The target was a DUF5067 domain-containing protein from the Pasteurellaceae, possibly a single domain of a longer protein. Its site lay mostly on β-strands, with nearby loops and a short stretch of helix.

Target sequence: MKHIKLLSTAVASFFLAFNAQAEGNKIQPTVEHKSVTKNAPLSAKEKRLKQFNDSIGLRFFGYELAKNKEGQPMVSFKYSIENKTKRNIRIVQWAVNYVYNDKVILTQDAPVTFKDNLKRQTTAELAFAVPVSDLPQEAQAVFLNPQAQLSAQFEARQIVFSNGAKIIVNK

Starting binder, a 65-residue miniprotein: MSIKIEEFMKLVDEMEELLKKSGKTKKEIIKEILEKGQDIIGLAYREKNGIRQYLVIRQKKEEEE

Structure prediction before any mutation:
Amino acid sequence: MKHIKLLSTAVASFFLAFNAQAEGNKIQPTVEHKSVTKNAPLSAKEKRLKQFNDSIGLRFFGYELAKNKEGQPMVSFKYSIENKTKRNIRIVQWAVNYVYNDKVILTQDAPVTFKDNLKRQTTAELAFAVPVSDLPQEAQAVFLNPQAQLSAQFEARQIVFSNGAKIIVNK
Amino acid sequence: MSIKIEEFMKLVDEMEELLKKSGKTKKEIIKEILEKGQDIIGLAYREKNGIRQYLVIRQKKEEEE
């Protein structure tokens, strides 16, 4: 078995990345009986999340299975990052929660440092790879199942610009 | 155009071989791969909670085509 491609199960994450960060932000002007008059201004975290989302465009293209030289299965996750600002970016960091049947089955950190900065108004392509055998057993079964439908929740962490300025949403 | 999985797996294999065979640090291995003149602007390896993670970054060159 050379390659197994599990395509498009994560295409929704492009728009879900925006929505997932907003949902993770929990901007709730109303909730059942708590919604009476709890409409507070945006918190500092919510403002920084907005700054993060205004600064970069993260797109997730899903995952693919492959095998390494020794025949061991690897899962690869593909992204693009657009720098929407007029400033050079040195670091972008986010996290991803993969959800199957309403349960987070895998969480990944994505700390990305650009050697020569991500230039203003440009886009970079990225790929992560993980040995499937390193994953928790539940995650292994899901990623190896071509019928599984997953979603991805993205959490913003930080952006560091080349001049040292930072947008810190979560640590 | 995009990162092809076969080319990425070759980089992963190279990193694993160098990690096994050498006393080189992760930084030294990454430096060697980046210096091979590939269109790669970032390369990383880390292990957290027993999960190995490899990363490659490529930036499109607009004047190339």

Every structure and outcome here was computed, and none was confirmed by experiment. Each mutant was made from the running best, initially this starting binder, and compared with it.

The first swap, M9Y, changed a methionine in the binder's first helix that packed against the target's Ala66 and Met74. It sharply lowered predicted affinity and was dropped. The mutant could not be placed reliably on the target, perhaps because a rigid ring did not fit where a flexible chain had.

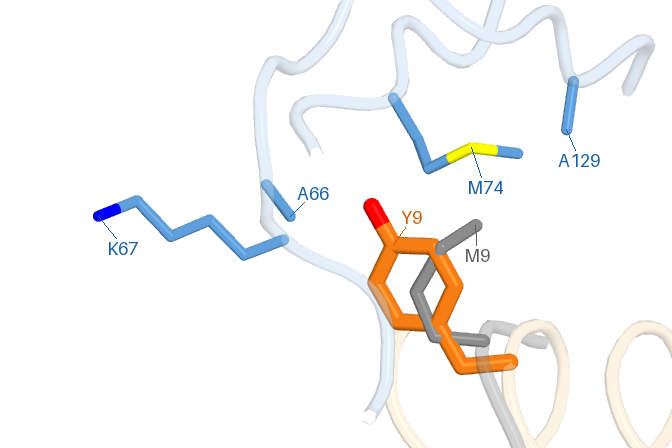
M9Y near the target's Ala66 and Met74, with the old side chain gray, the new one orange and target residues blue. Throughout, dashed lines are the polar contacts of just the one model drawn; some don't hold up in repeat predictions, and the text doesn't count them.

I41L altered the binder's first strand, where Ile41 formed a backbone hydrogen bond with the target's Lys115. The prediction suggested a better binder, and it became the running best. Leu41 kept that bond and also reached the target's Phe114, so moving the side chain's branch outward may have improved hydrophobic packing. Elsewhere, binder Ser2 gained a backbone hydrogen bond to target Glu125, while binder Gln53 lost its bond to target Gln108.

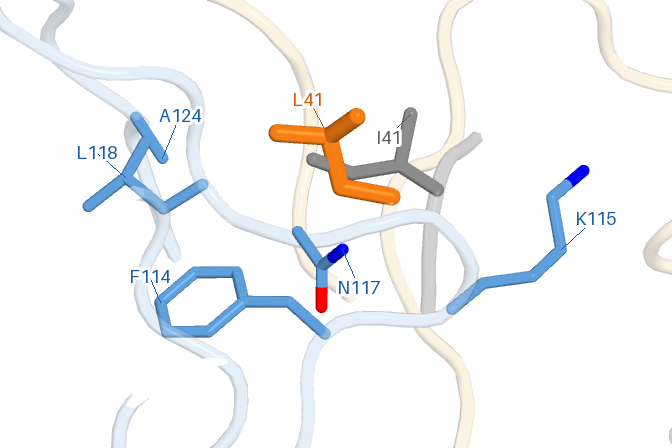
I41L beside the target's Phe114 and Lys115.

M1F replaced the binder's first residue, which only grazed the target's Glu125. By the model's account, it likely had no effect on binding, and it was not kept. Phe1 lay against the target's Phe61, Lys78, Tyr79, Glu125 and Leu126, but contacts made by a presumably mobile chain end may have been worth little.

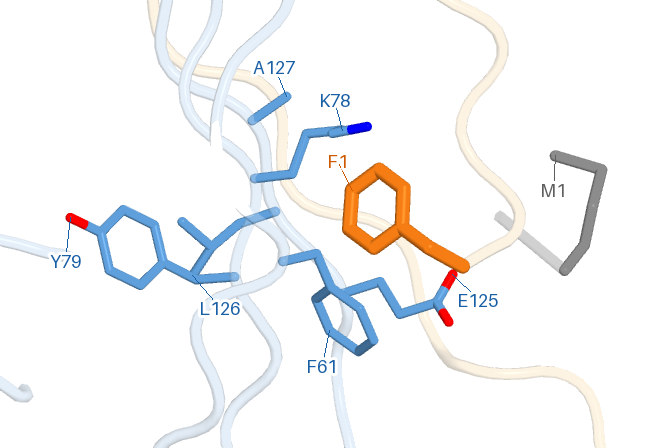
M1F near the target's Phe61, Lys78 and Tyr79, with the old binder laid onto the new pose.

R58K fell in the binder's second strand, where Arg58 paired backbone to backbone with the target's Glu125. After this swap, the binder was predicted to bind tighter, and it became the running best. Lysine kept the charge and the pairing, while binder Ile3 lost a backbone hydrogen bond to target Lys78. The contacts did not explain the gain.

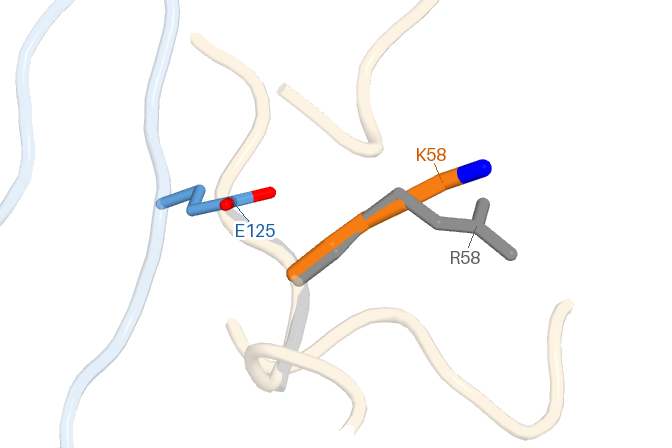
R58K beside the target's Glu125.

I57L changed the neighboring isoleucine, which rested on the target's Val112, Phe114 and Leu126. Its predicted affinity came out behind the running best, so Ile57 stayed. Leucine touched the same residues, but binder Leu34 and Leu41 lost their contacts with target Lys115, despite small gains elsewhere. Isoleucine, branched close to the backbone and well suited to strands, may have held this region in better alignment.

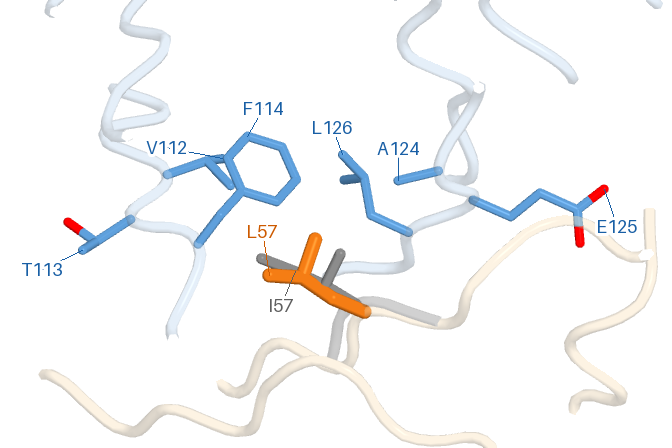
I57L among the target's Val112, Phe114 and Leu126.

R52L replaced a second-strand arginine that packed on the target's Pro131 and held Asp134 through a salt bridge and a backbone hydrogen bond. Predicted binding deteriorated badly, and the swap was discarded. Leu52 only brushed the target's Ala129, Val130 and Pro131, and binder Gln53 lost its hold on target Asp109 and Phe128. Losing the links to Asp134 probably loosened this end of the strand.

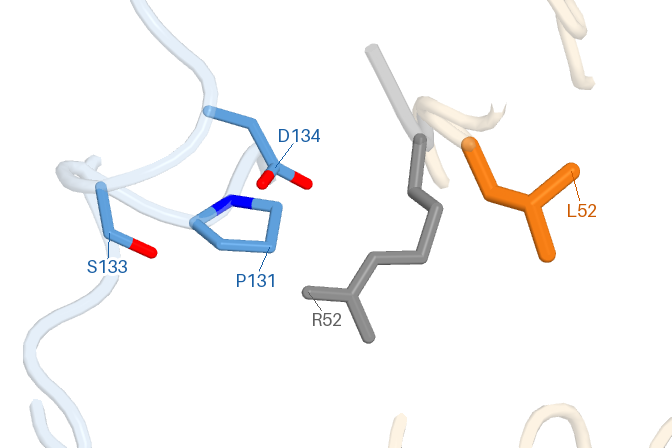
R52L near the target's Pro131 and Asp134.

The next mutant combined F8L and L55A. In the binder's first helix, Phe8 covered the target's Ala127, Phe128 and Ala129, while second-strand Leu55 met target Val112, Leu126 and Phe128. The pair lowered predicted affinity and was dropped. Leu8 no longer reached Phe128, and Ala55 touched only that residue. Burying less hydrophobic surface was the likely cost, though neither swap's share could be separated.

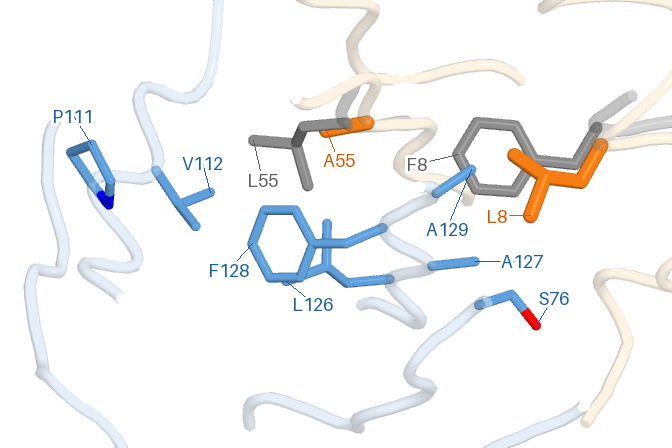
F8L and L55A around the target's Val112, Leu126 and Phe128.

E17D and K60Y came together. The binder's Glu17, in the first helix, formed a salt bridge with target Lys69; its Lys60, in a loop, made a backbone bond with target Thr123 and packed on Thr123 and Glu125. The change was predicted to be about neutral and was not kept. Asp17 and Tyr60 reproduced those contacts, which may explain why little changed.

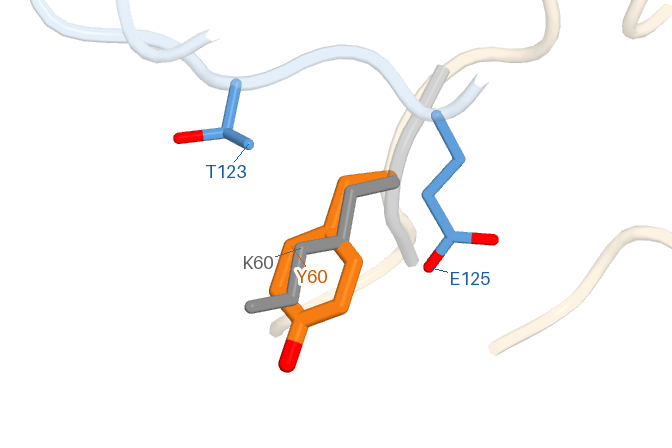
K60Y beside the target's Thr123 and Glu125.

S2N was paired with E16K. Binder Ser2 hydrogen-bonded to target Glu125 through both backbone and side chain, while first-helix Glu16 hardly reached target Asn68. According to the model, the pair greatly diminished binding, and it was rejected. Asn2 kept the backbone bond but traded the side-chain bond for packing, and Lys16 gained a salt bridge with target Glu70. The lost bond may have mattered, but the contacts did not account for so large a drop.

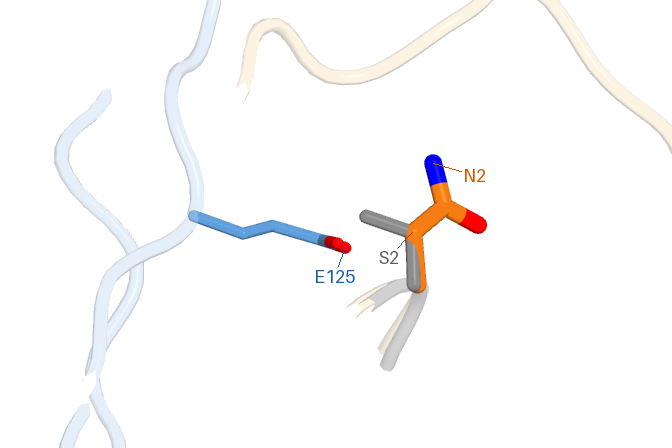
S2N beside the target's Glu125.

R52V returned to the binder arginine that engaged the target's Pro131 and Asp134. After this swap, the binder was expected to bind far more loosely, and Arg52 stayed. No dependable pose emerged. Valine suits strands but, like leucine, cannot pair with an aspartate's charge, which again suggested that the salt bridge mattered.

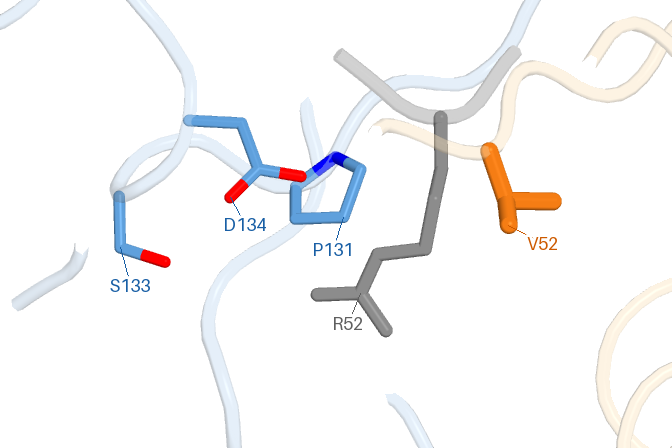
R52V near the target's Pro131 and Asp134.

M1F, I5L and K60Y were then combined. In the running best, Met1 touched the target's Phe61, Lys78 and Glu125, first-helix Ile5 touched target Ala66, and Lys60 lay along target Thr123 and Glu125. The mutant's predicted affinity came out behind, and it was set aside. Phe1 added the target's Tyr79 and Leu126, Leu5 added Glu64, and Tyr60 kept the old contacts, but binder Ile3 came off target Ala127. M1F and K60Y had each appeared in neutral mutants, which cast suspicion on I5L without isolating it.

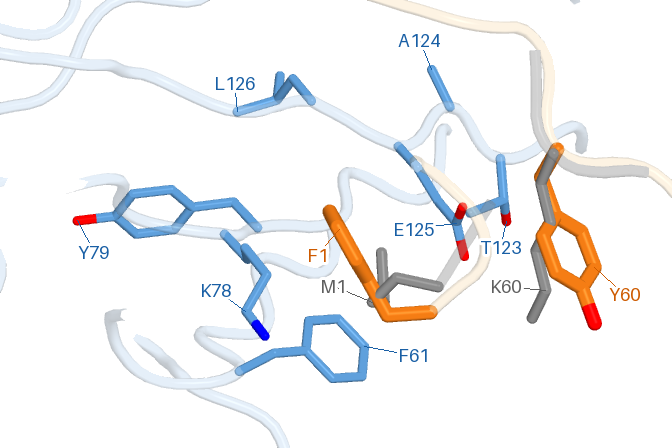
M1F and K60Y with the target's Phe61, Tyr79, Thr123 and Glu125.

L55E and V56K changed the middle of the binder's second strand. Leu55 sat on the target's Val112, Leu126 and Phe128, and Val56 paired with the backbone of target Ala127. Predicted binding deteriorated severely, and both swaps were dropped. The complex could not be modelled with confidence. Burying glutamate against hydrophobic side chains would be costly, although the lysine may also have disturbed the strand.

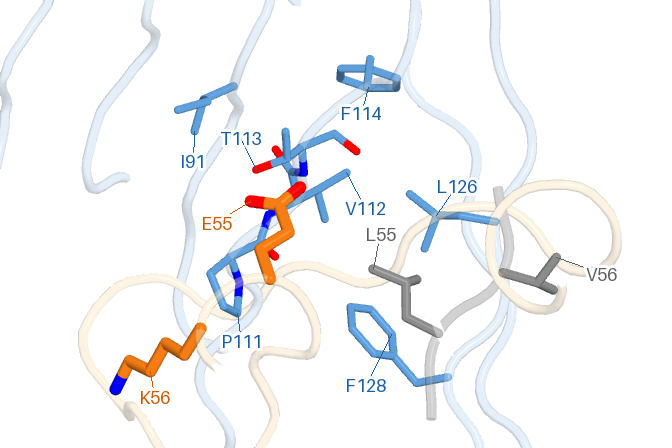
L55E and V56K near the target's Val112, Leu126 and Phe128, with the mutant laid onto the earlier design's pose.

Another mutant carried E17D, I40L and Q59P. Binder Glu17 had its salt bridge with target Lys69, loop residue Ile40 skimmed target Lys115, and Gln59, ending the second strand, hydrogen-bonded to the backbone of target Thr123. The trio raised predicted affinity and became the running best. Asp17 and Leu40 behaved like their predecessors, while Pro59 gave up the hydrogen bond and only grazed the target's Thr123 and Ala124. Proline may have stiffened the strand's end, but the contacts offered no explanation, and no swap could take sole credit.

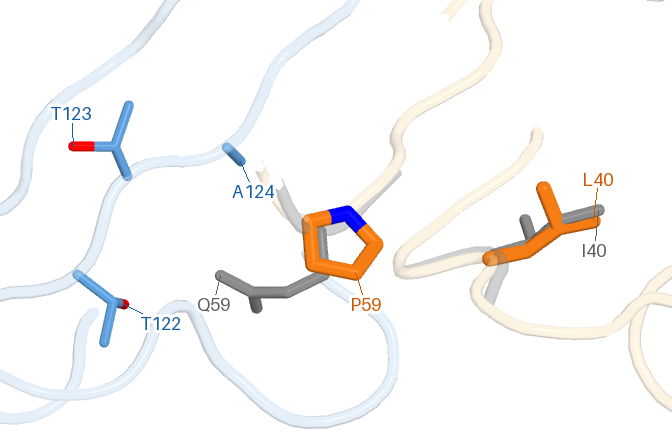
Q59P and I40L, shown with the target's Thr122, Thr123 and Ala124.

D17Y and K60Y followed, replacing the binder aspartate that paired with target Lys69 and the lysine that lay along target Thr123 and Glu125. This was probably a better binder, as modelled, and it became the running best. Tyr17 made no lasting target contact, so that salt bridge seemed dispensable. Tyr60 kept the old contacts and added target Ala124, and binder Ile3 gained a backbone bond to target Glu125. Earlier K60Y mutants had not improved, so the gain may have depended on the neighboring Pro59 or on Tyr17.

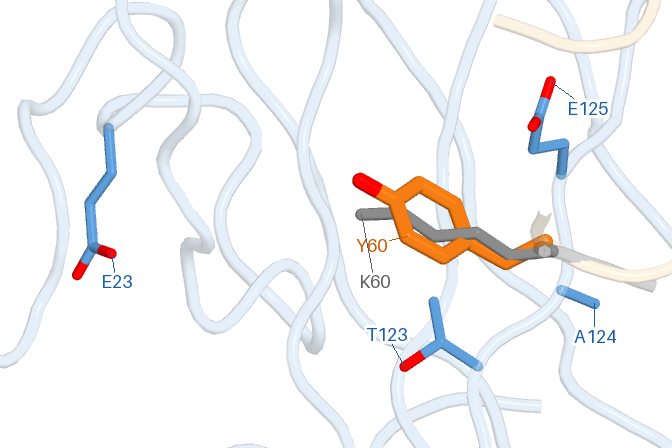
K60Y along the target's Thr123, Ala124 and Glu125.

L34A and L41A shortened two binder leucines: Leu34, in the second helix, packed on target Lys115, and Leu41 bonded to that residue's backbone. From what the model said, the pair greatly weakened binding, and it was discarded. Ala34 lost contact and Ala41 kept the backbone bond, while the new contacts of binder Ile3 and Tyr60 disappeared. The leucines may have supported the binder's own fold as well as the interface.

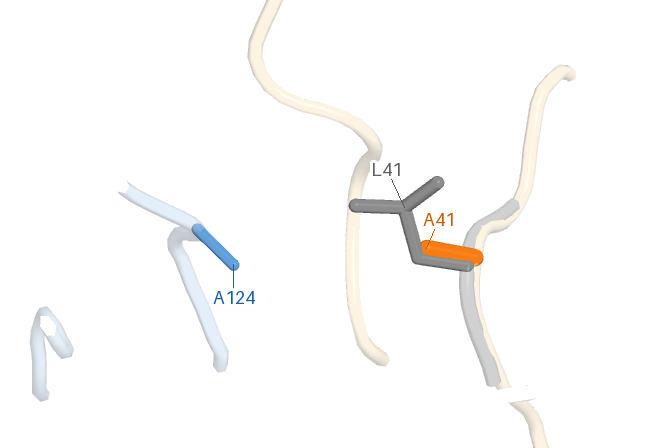
L41A near the target's Ala124.

Q53A trimmed a second-strand glutamine that hydrogen-bonded to the backbone of target Asp109 and lay against target Phe128. After this swap, the binder was predicted to bind much more loosely, so Gln53 stayed. No trustworthy pose was found. Alanine has neither the amide nor the reach of glutamine, and probably lost both interactions.

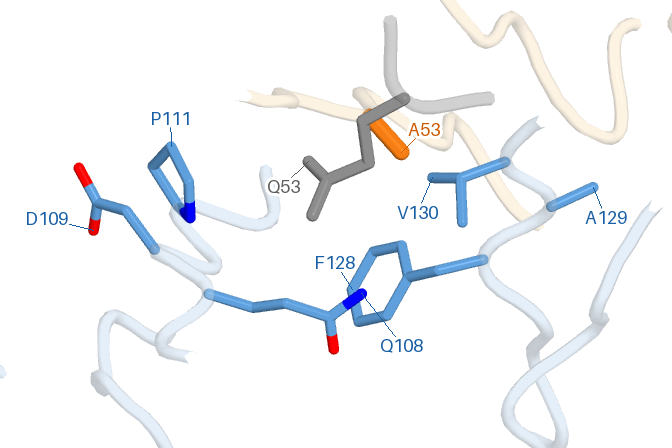
Q53A near the target's Gln108, Asp109 and Phe128.

R52A removed most of the binder side chain that packed on target Pro131 and paired with target Asp134. Its predicted affinity came out behind, and it was not kept. Ala52 retained the Pro131 contact and the backbone bond to Asp134 but lost the salt bridge. Keeping that backbone bond may explain why the drop was milder than with leucine or valine, although those were tried on an earlier running best.

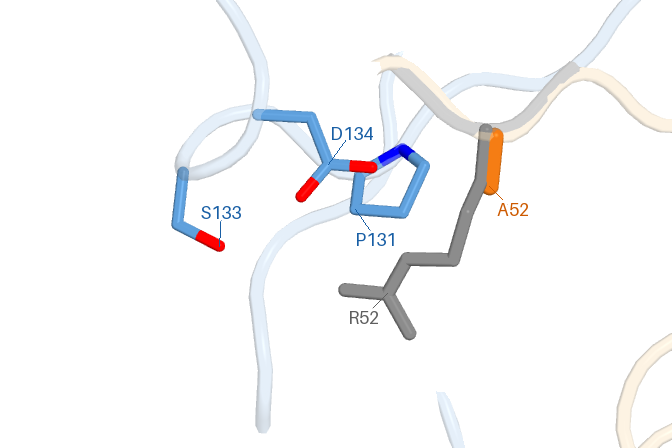
R52A near the target's Pro131 and Asp134.

The best design overall was the mutant that added D17Y and K60Y. It differed from the start by E17Y, I40L, I41L, R58K, Q59P and K60Y, and was predicted to bind far better, with a confidently modelled interface.

Final binder: MSIKIEEFMKLVDEMEYLLKKSGKTKKEIIKEILEKGQDLLGLAYREKNGIRQYLVIKPYKEEEE

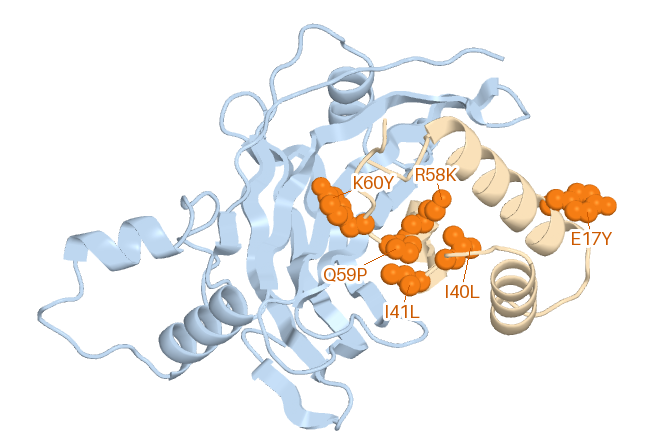
The final complex, with the target pale blue, the binder pale orange and side chains that differ from the start as orange spheres.

The predictions favored a binder whose second strand paired with the target's backbone at Glu125, Ala127 and Ala129. Along it, they favored hydrophobic Leu55 and Ile57 over the target's Val112, Phe114, Leu126 and Phe128, with Gln53 reaching the backbone of target Asp109 and positively charged Arg52 meeting target Asp134. On the flanks, the preferred binder residues were Phe8 and flexible Met9 against the target's hydrophobic surface, leucines at 34 and 41 near target Lys115, and Ser2 beside target Glu125. Lys58 was favored for unclear reasons, and Pro59 and Tyr60 only as parts of combined swaps.

The predictions argued against charges in the middle of the second strand, shrinking the hydrophobic anchors, tyrosine at binder position 9, and replacing Arg52 or Gln53 with nonpolar residues. Extra packing at the binder's first residue brought no predicted benefit, and neither did the mutant with a new salt bridge to target Glu70.